Designing a minibinder against a Crp/Fnr family regulator

The starting design is a 72-residue, three-helix minibinder set against a Crp/Fnr family transcriptional regulator from Bacteroidota.

Target sequence: MEKINKHIFSKYPFDNHGEIWDKLVPVNFTKRTVFPKDILCFLEKGTIRKLIMNTDKELPQDISIDFYFEGDIFTAKADGELESRFIYEPISNGVLWYVEMSEVRKLFLESKLCSTTQKVFLEERLREKANREIQLLTSSPKEMYLYLLKNKPLFVQQVPLKYLSSYIGITPQALSRIRKQIT

Starting design: SADEEALNENRKQIGKIFKAVQALFKFVKENPGHEEDLEKGKELKRAFNRATTLDEAKEKGDAVIAHINSVI

Backbone model:
């Protein structure tokens, strides 16, 4: 059985010999793959988009909330009113390792997962969300694109223009114009 | 493309399922005696959540919608 490449997740404080690694199930995914919901994900290769459908408009449109890249760990929850609206879609081919949240919860109850790891993970996500909130309130679309180009180059390199423009909150045509101005 | 169309259909279906499940929950709250209908709806939703292909997601999602429409 193939084993996960643990070193690409080294920014997370997991025990290299912890039981969580043995619980992970691999998926070789394509753009047509649908992931099970209510899982903890270890993204080894490829790119995944988090989105929500705006169902309050006459013509529903998807809104890009976030993107995940190689070395990212994230949860794809389906329980909860807000969480049930999130969609996690591959936007490339790749490799995802996952475990059901029920198994994660068992490991915590059995003291086989350190709560410090969860705290570090959550604090990092909170900081990133706070930074995005500030940018949405204070930055122009061009400034947001320049920020991504400098600080989060994978967003520019691996995310198709139509999804990146949705993430910034502008049309693909407007983002294309911004990209031409800079390059 | 066929892939982009299939993805759009899946996205729309997730939105429809979300609204339908909310409606079922509200209906059962307002109309006691439908607990079995709610439990079946939850079971069908779990099957949808476990889908691993677009075709399976469509099939399981259609089953969720059909059940809820038959109840409310």
């Amino acid at each position: 059985m193939e084993k996960i490449n643990k070193h690409i997740f080294s920014k997370y404080p997991f025990d290299n010999h912890g039981e969580i690694w043995d619980k992970l199930v691999p998926v070789n995914f394509t753009k047509r793959t649908v992931f099970p919901k209510d899982i903890l994900c270890f993204l080894e290769k490829g790119t995944i988009r988090k989105l929500i459908m705006n169902t309050d408009k006459e013509l529903p449109q998807d809104i890009s909330i976030d993107f995940y890249f190689e070395g990212d760990i994230f949860t794809a929850k389906a329980d909860g009113e807000l969480e049930s609206r999130f969609i996690y879609e591959p936007i490339s081919n790749g490799v995802l390792w996952y475990v059901e949240m029920s198994e994660v919860r068992k490991l915590f109850l059995e003291s086989k997962l350190c709560s410090t790891t969860q705290k570090v993970f959550l604090e990092e996500r909170l900081r990133e969300k706070a930074n995005r909130e500030i940018q949405l309130l204070t930055s122009s679309p061009k400034e947001m694109y320049l920020y991504l180009l400098k600080n989060k180059p994978l967003f520019v390199q691996q995310v198709p223009l139509k999804y990146l423009s949705s993430y910034i909150g502008i049309t693909p045509q407007a983002l294309s114009r911004i990209r031409k101005q800079i390059t | 493309s066929a892939d982009e169309e299939a993805l759009n259909e899946n996205r729309k279906q997730i939105g429809k399922i979300f609204k339908a499940v909310q409606a079922l929950f509200k209906f059962v709250k307002e109309n006691p005696g439908h607990e079995e209908d709610l439990e079946k709806g939850k079971e069908l939703k779990r099957a949808f959540n476990r889908a691993t292909t677009l075709d399976e997601a469509k099939e399981k999602g259609d089953a969720v919608i059909a059940h809820i429409n038959s109840v409310i």

All structures and binding effects here are computed predictions, with no experiment behind them.

Binder helix 1 supplies most of the interface. Its D3, E4 and R11 form salt bridges with target R32, K162 and E89 respectively, while I14 and F18 rest against target side chains. Binder N49, T52 and L54 follow a target loop from R32 to K37. Each variant is made from the best design so far, called the template.

1. N49A/T52K changes N49 in helix 2 and T52 in the following loop, which make backbone hydrogen bonds to target K37 and V34 respectively. The variant comes out behind in the prediction. It cannot be placed reliably on the target, so no contacts explain the loss.

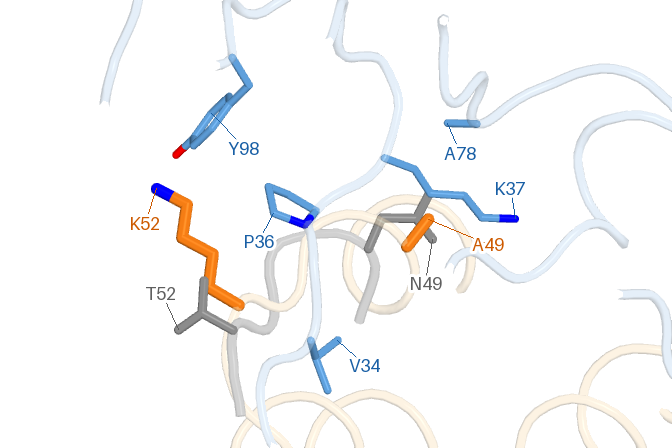
N49A/T52K near target V34, P36 and K37, with old side chains gray, new ones orange and target residues blue. Each close-up shows one of several predicted models, with close polar atoms joined by dashes; the description keeps to bonds found in a majority of the models.

2. R11V/L54R replaces the arginine that pairs with target E89 and lies across L51, M53 and I87, plus the helix 3 leucine against target R32 and V34. Predicted affinity is much lower, and the binding mode is uncertain. Valine may be too short for the first site, and arginine may be repelled by target R32.

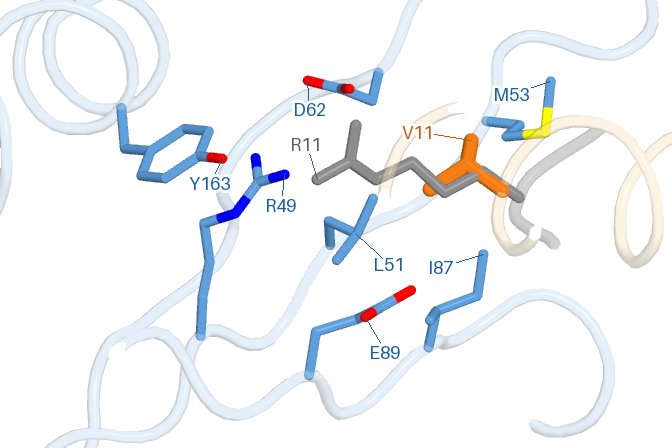
R11V among target L51, M53, I87 and E89.

3. L7M/N49A alters L7 in helix 1, which grazes target K31 and E89, and N49 beside target K37. The prediction is essentially unchanged, and the template stays. M7 rests on target E89, and A49 keeps the backbone bond, suggesting that the asparagine side chain is dispensable.

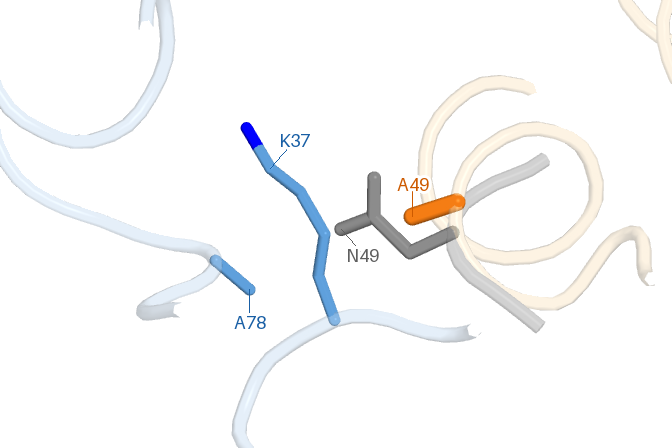
N49A beside target K37 and A78.

4. I14N/A51W/T53F makes the residue on target I87 polar and enlarges two loop residues that skim target V34. This variant falls behind in the prediction, with no dependable placement. Lost hydrophobic contact or crowding at the loop could be responsible.

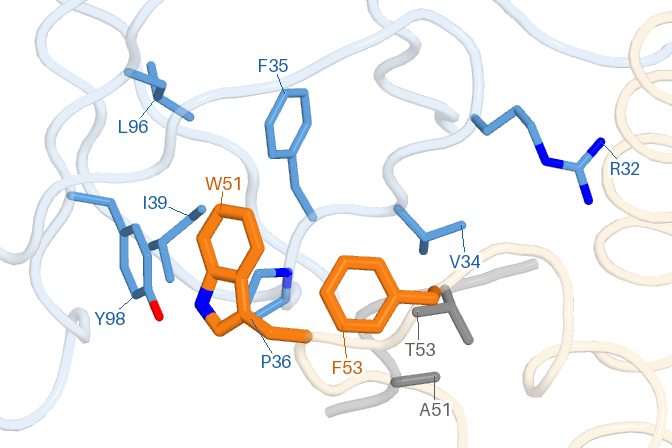
A51W/T53F laid onto the template's pose, near target V34, F35 and P36.

5. L7Q/F18Y changes the loosely engaged L7 and the ring that lies against target E81 and R85. Predicted affinity is much higher, and this becomes the template. Q7 hydrogen-bonds to the backbone of target K31 and P90, while Y18 stays on target R85. Glutamine's amide plausibly anchors the helix where leucine cannot, though this pair does not separate the mutations.

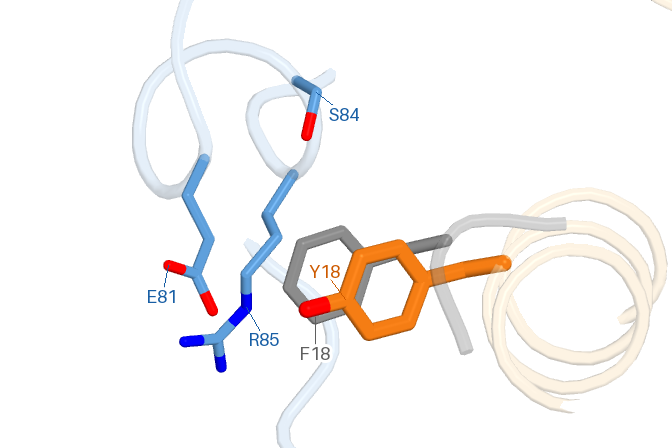
F18Y near target E81, S84 and R85.

6. T53Y/L54A enlarges a loop residue at the fringe of target R32 and V34, and shortens the leucine resting on both. The variant comes out far behind in the prediction. Y53 finds no lasting partner and A54 only brushes target V34, so lost nonpolar packing is a likely cause.

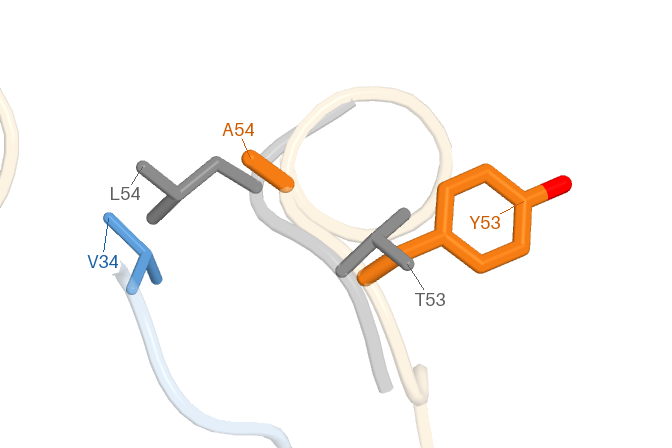
T53Y/L54A near target V34, with the old binder laid onto the new pose.

7. N10R/R50K/L54M changes two helix residues without stable target contacts, along with that same leucine. It comes out ahead in the prediction, and all three mutations are carried forward. R10 reaches target V34, K50 grazes target P36, and M54 still covers target R32 and V34. Arginine's long aliphatic stem may add useful packing, but its share is not isolated.

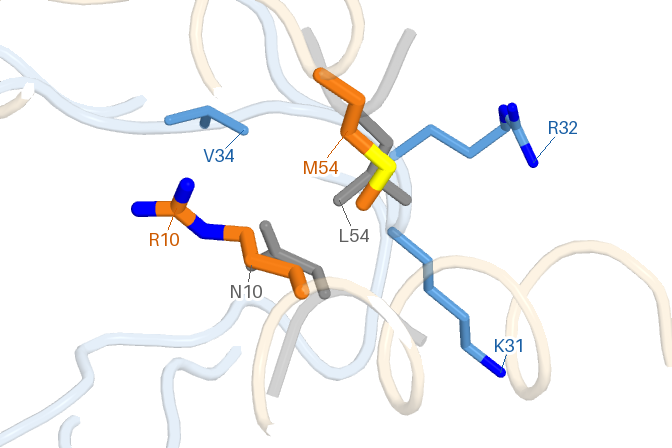
N10R/L54M near target K31, R32 and V34.

8. R11L/A51M replaces the arginine bonded to target E89 and Y163, and an alanine lightly touching target V34 to P36. Predicted affinity drops sharply, and no reliable complex emerges. Leucine can make neither of arginine's polar bonds, and methionine may crowd the loop.

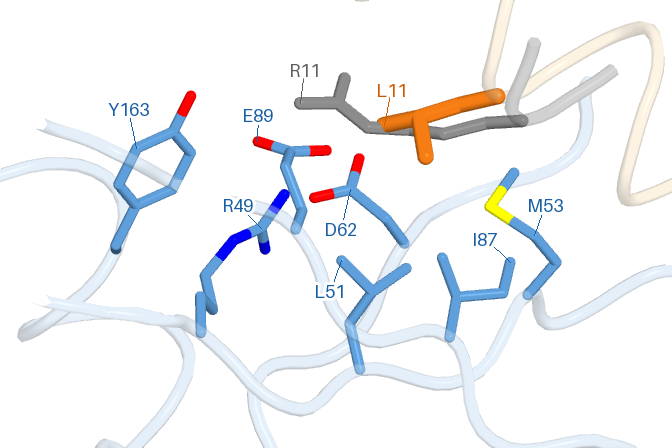
R11L among target M53, I87, E89 and Y163.

9. I14V/G15V trims the helix 1 residue on target I87 and adds a side chain where glycine scarcely meets target T55. Predicted affinity is higher, making this the template. V14 keeps its partner, and V15 settles against target M53 and T55, probably filling unused space. Binder R11 also gains a salt bridge to target D62, and Y18 a hydrogen bond to target E81.

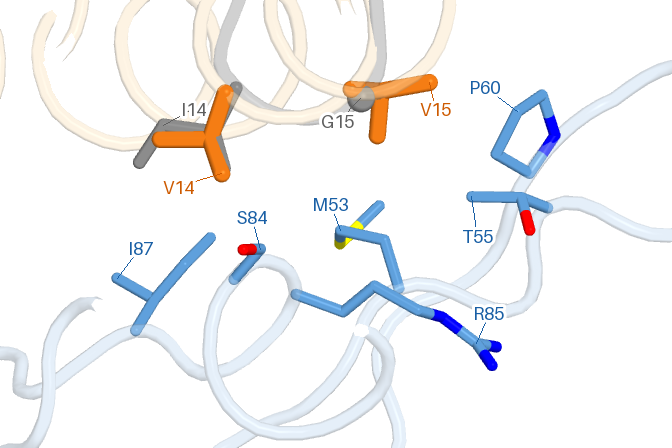
I14V/G15V near target M53, T55 and I87.

10. K50E/A51L reverses a charge and enlarges an alanine, both at the edge of target P36. The prediction puts it far behind. E50 only skims target V34 and K37, binder L51 has no consistent contact, and Y18 loses target E81. That distant loss suggests the binder has shifted in its seat.

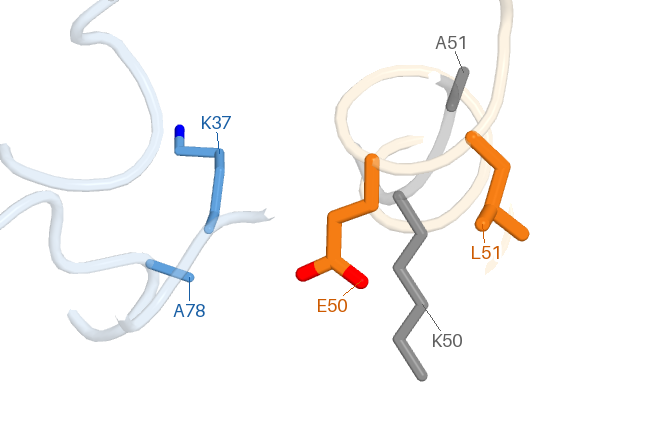
K50E/A51L near target K37 and A78, with the old binder laid onto the new pose.

11. R11I/T52S exchanges the arginine bridging target D62 and E89, and the threonine against target P36. Predicted affinity is far lower, with the placement unresolved. Isoleucine cannot pair with either acid, a plausible cause, although every replacement of R11 has come with a second mutation.

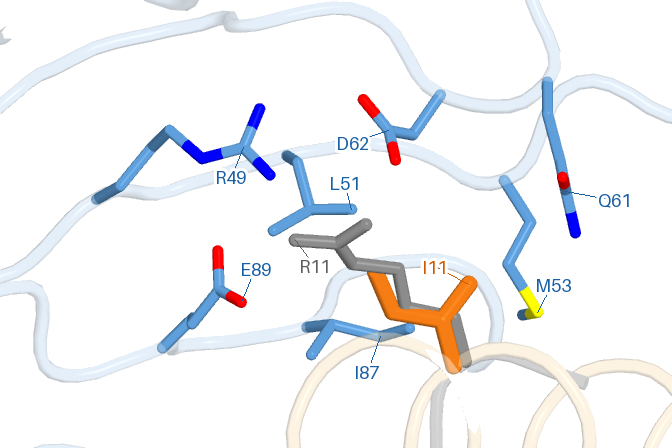
R11I among target M53, D62, I87 and E89.

12. Q7M/Y18W/T53W replaces the glutamine bonded to the target backbone, the tyrosine on target E81 and R85, and a threonine grazing target V34. The variant lands far behind in the prediction. M7 touches target K31 and E89 without hydrogen bonds, W18 keeps only target R85, and W53 remains peripheral. Methionine was tolerated in place of leucine, so any cost here probably reflects the loss of glutamine's bonds; the tryptophans may also contribute.

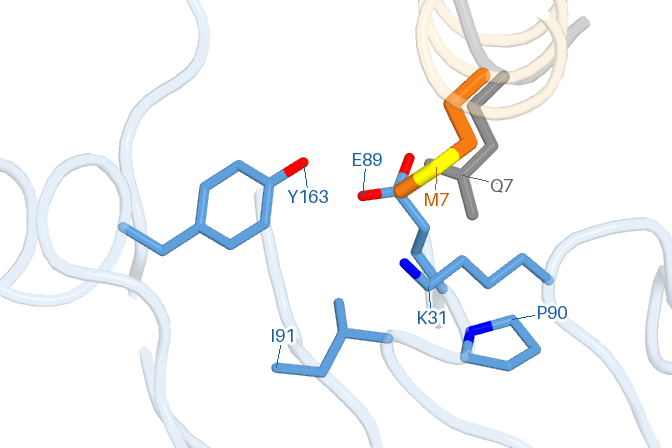
Q7M near target K31, E89 and P90.

13. D3Q/Q7V changes the aspartate paired with target R32 and the glutamine bonded to target K31 and P90. Predicted affinity is much lower. Q3 meets target R32 without a salt bridge, V7 hardly reaches the target, and E4 loses target K162. Together, the mutations seem to loosen the start of helix 1.

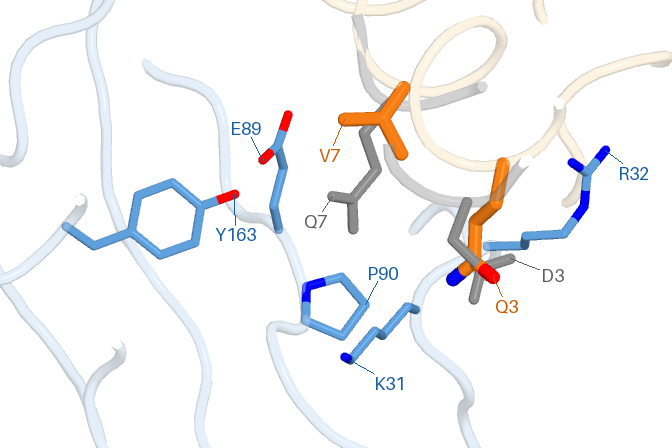
D3Q/Q7V near target K31, R32, E89 and P90.

14. E4N/R10E neutralizes the partner of target K162 and reverses the charge lying on target V34. In the prediction it trails by a wide margin. N4 holds no regular contact, and E10 merely brushes target V34 and I87. Either the missing salt bridge or the reduced packing could account for this.

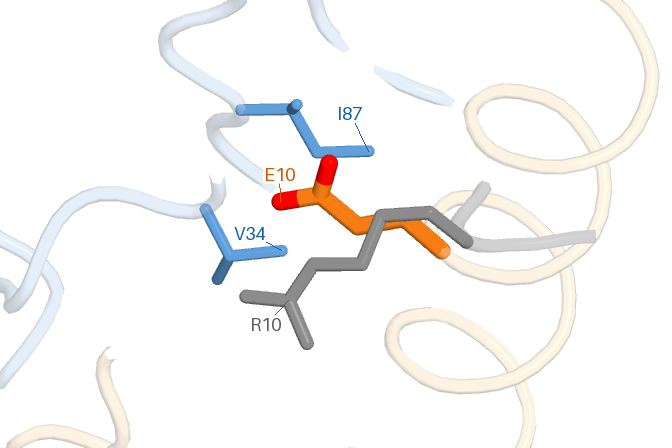
R10E beside target V34 and I87.

15. A6S/K45R alters a helix 1 alanine grazing target R32 and a helix 2 lysine hydrogen-bonded to target S84. Predicted affinity is about level, so the template is kept. S6 leans on target R32 and R45 pairs with target E81, while Y18 loses that glutamate. One interaction may simply replace another.

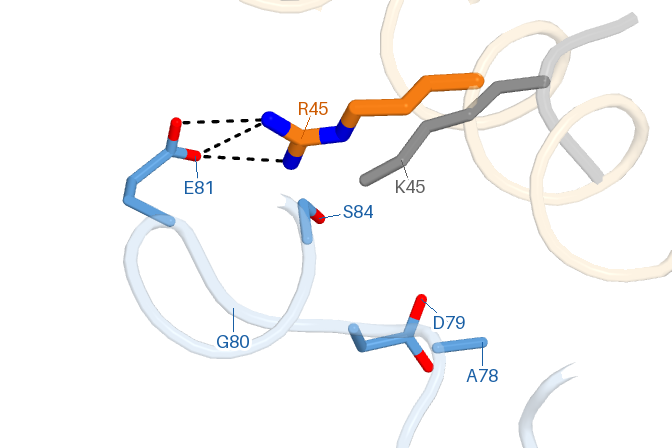
K45R near target D79, E81 and S84.

16. Y18F/K42E removes the hydroxyl from the tyrosine bonded to target E81 and reverses a helix 2 charge with no regular partner. The prediction hardly moves, and neither mutation is kept. F18 still lies on target E81 and R85, E42 stays unengaged, and binder Q22 now bonds to target E81. The hydroxyl appears optional, which points to L7Q as the likelier source of the gain in variant 5.

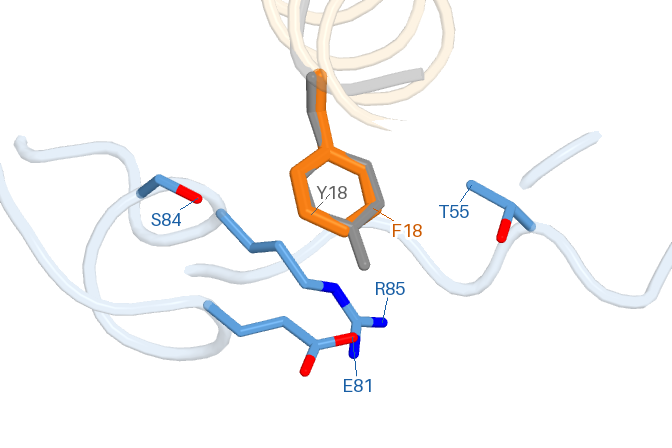
Y18F near target E81, S84 and R85.

The best design is variant 9, which carries L7Q/N10R/I14V/G15V/F18Y/R50K/L54M. It comes out far ahead of the start in the prediction, with a confidently modelled interface.

Final design: SADEEAQNERRKQVVKIYKAVQALFKFVKENPGHEEDLEKGKELKRAFNKATTMDEAKEKGDAVIAHINSVI

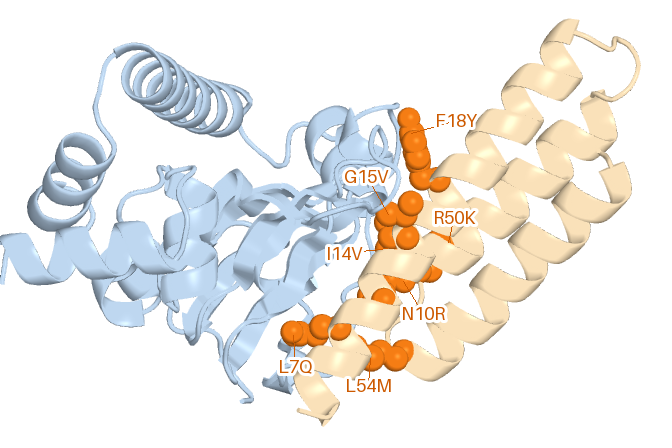
The final complex, with the target pale blue, the binder pale orange and side chains that differ from the start as orange spheres.

Against this target, the predictions favor an interface carried mainly by binder helix 1. Its polar anchors are acids at positions 3 and 4 for target R32 and K162, glutamine at 7 for the target backbone, and arginine at 11 for target D62 and E89. For packing, they favor arginine at 10, valines at 14 and 15, and tyrosine or phenylalanine at 18, supported by leucine or methionine at 54 over target R32 and V34.

The predictions disfavor variants with a hydrophobic residue in place of Q7 or R11, neutralized acids at 3 or 4, glutamate at 10 or 50, asparagine at 14, or alanine at 54. They also favor leaving the binder's A51, T52 and T53 loop as it is, especially free of bulky side chains. Because the mutations came in groups, each of these single-position preferences remains an inference.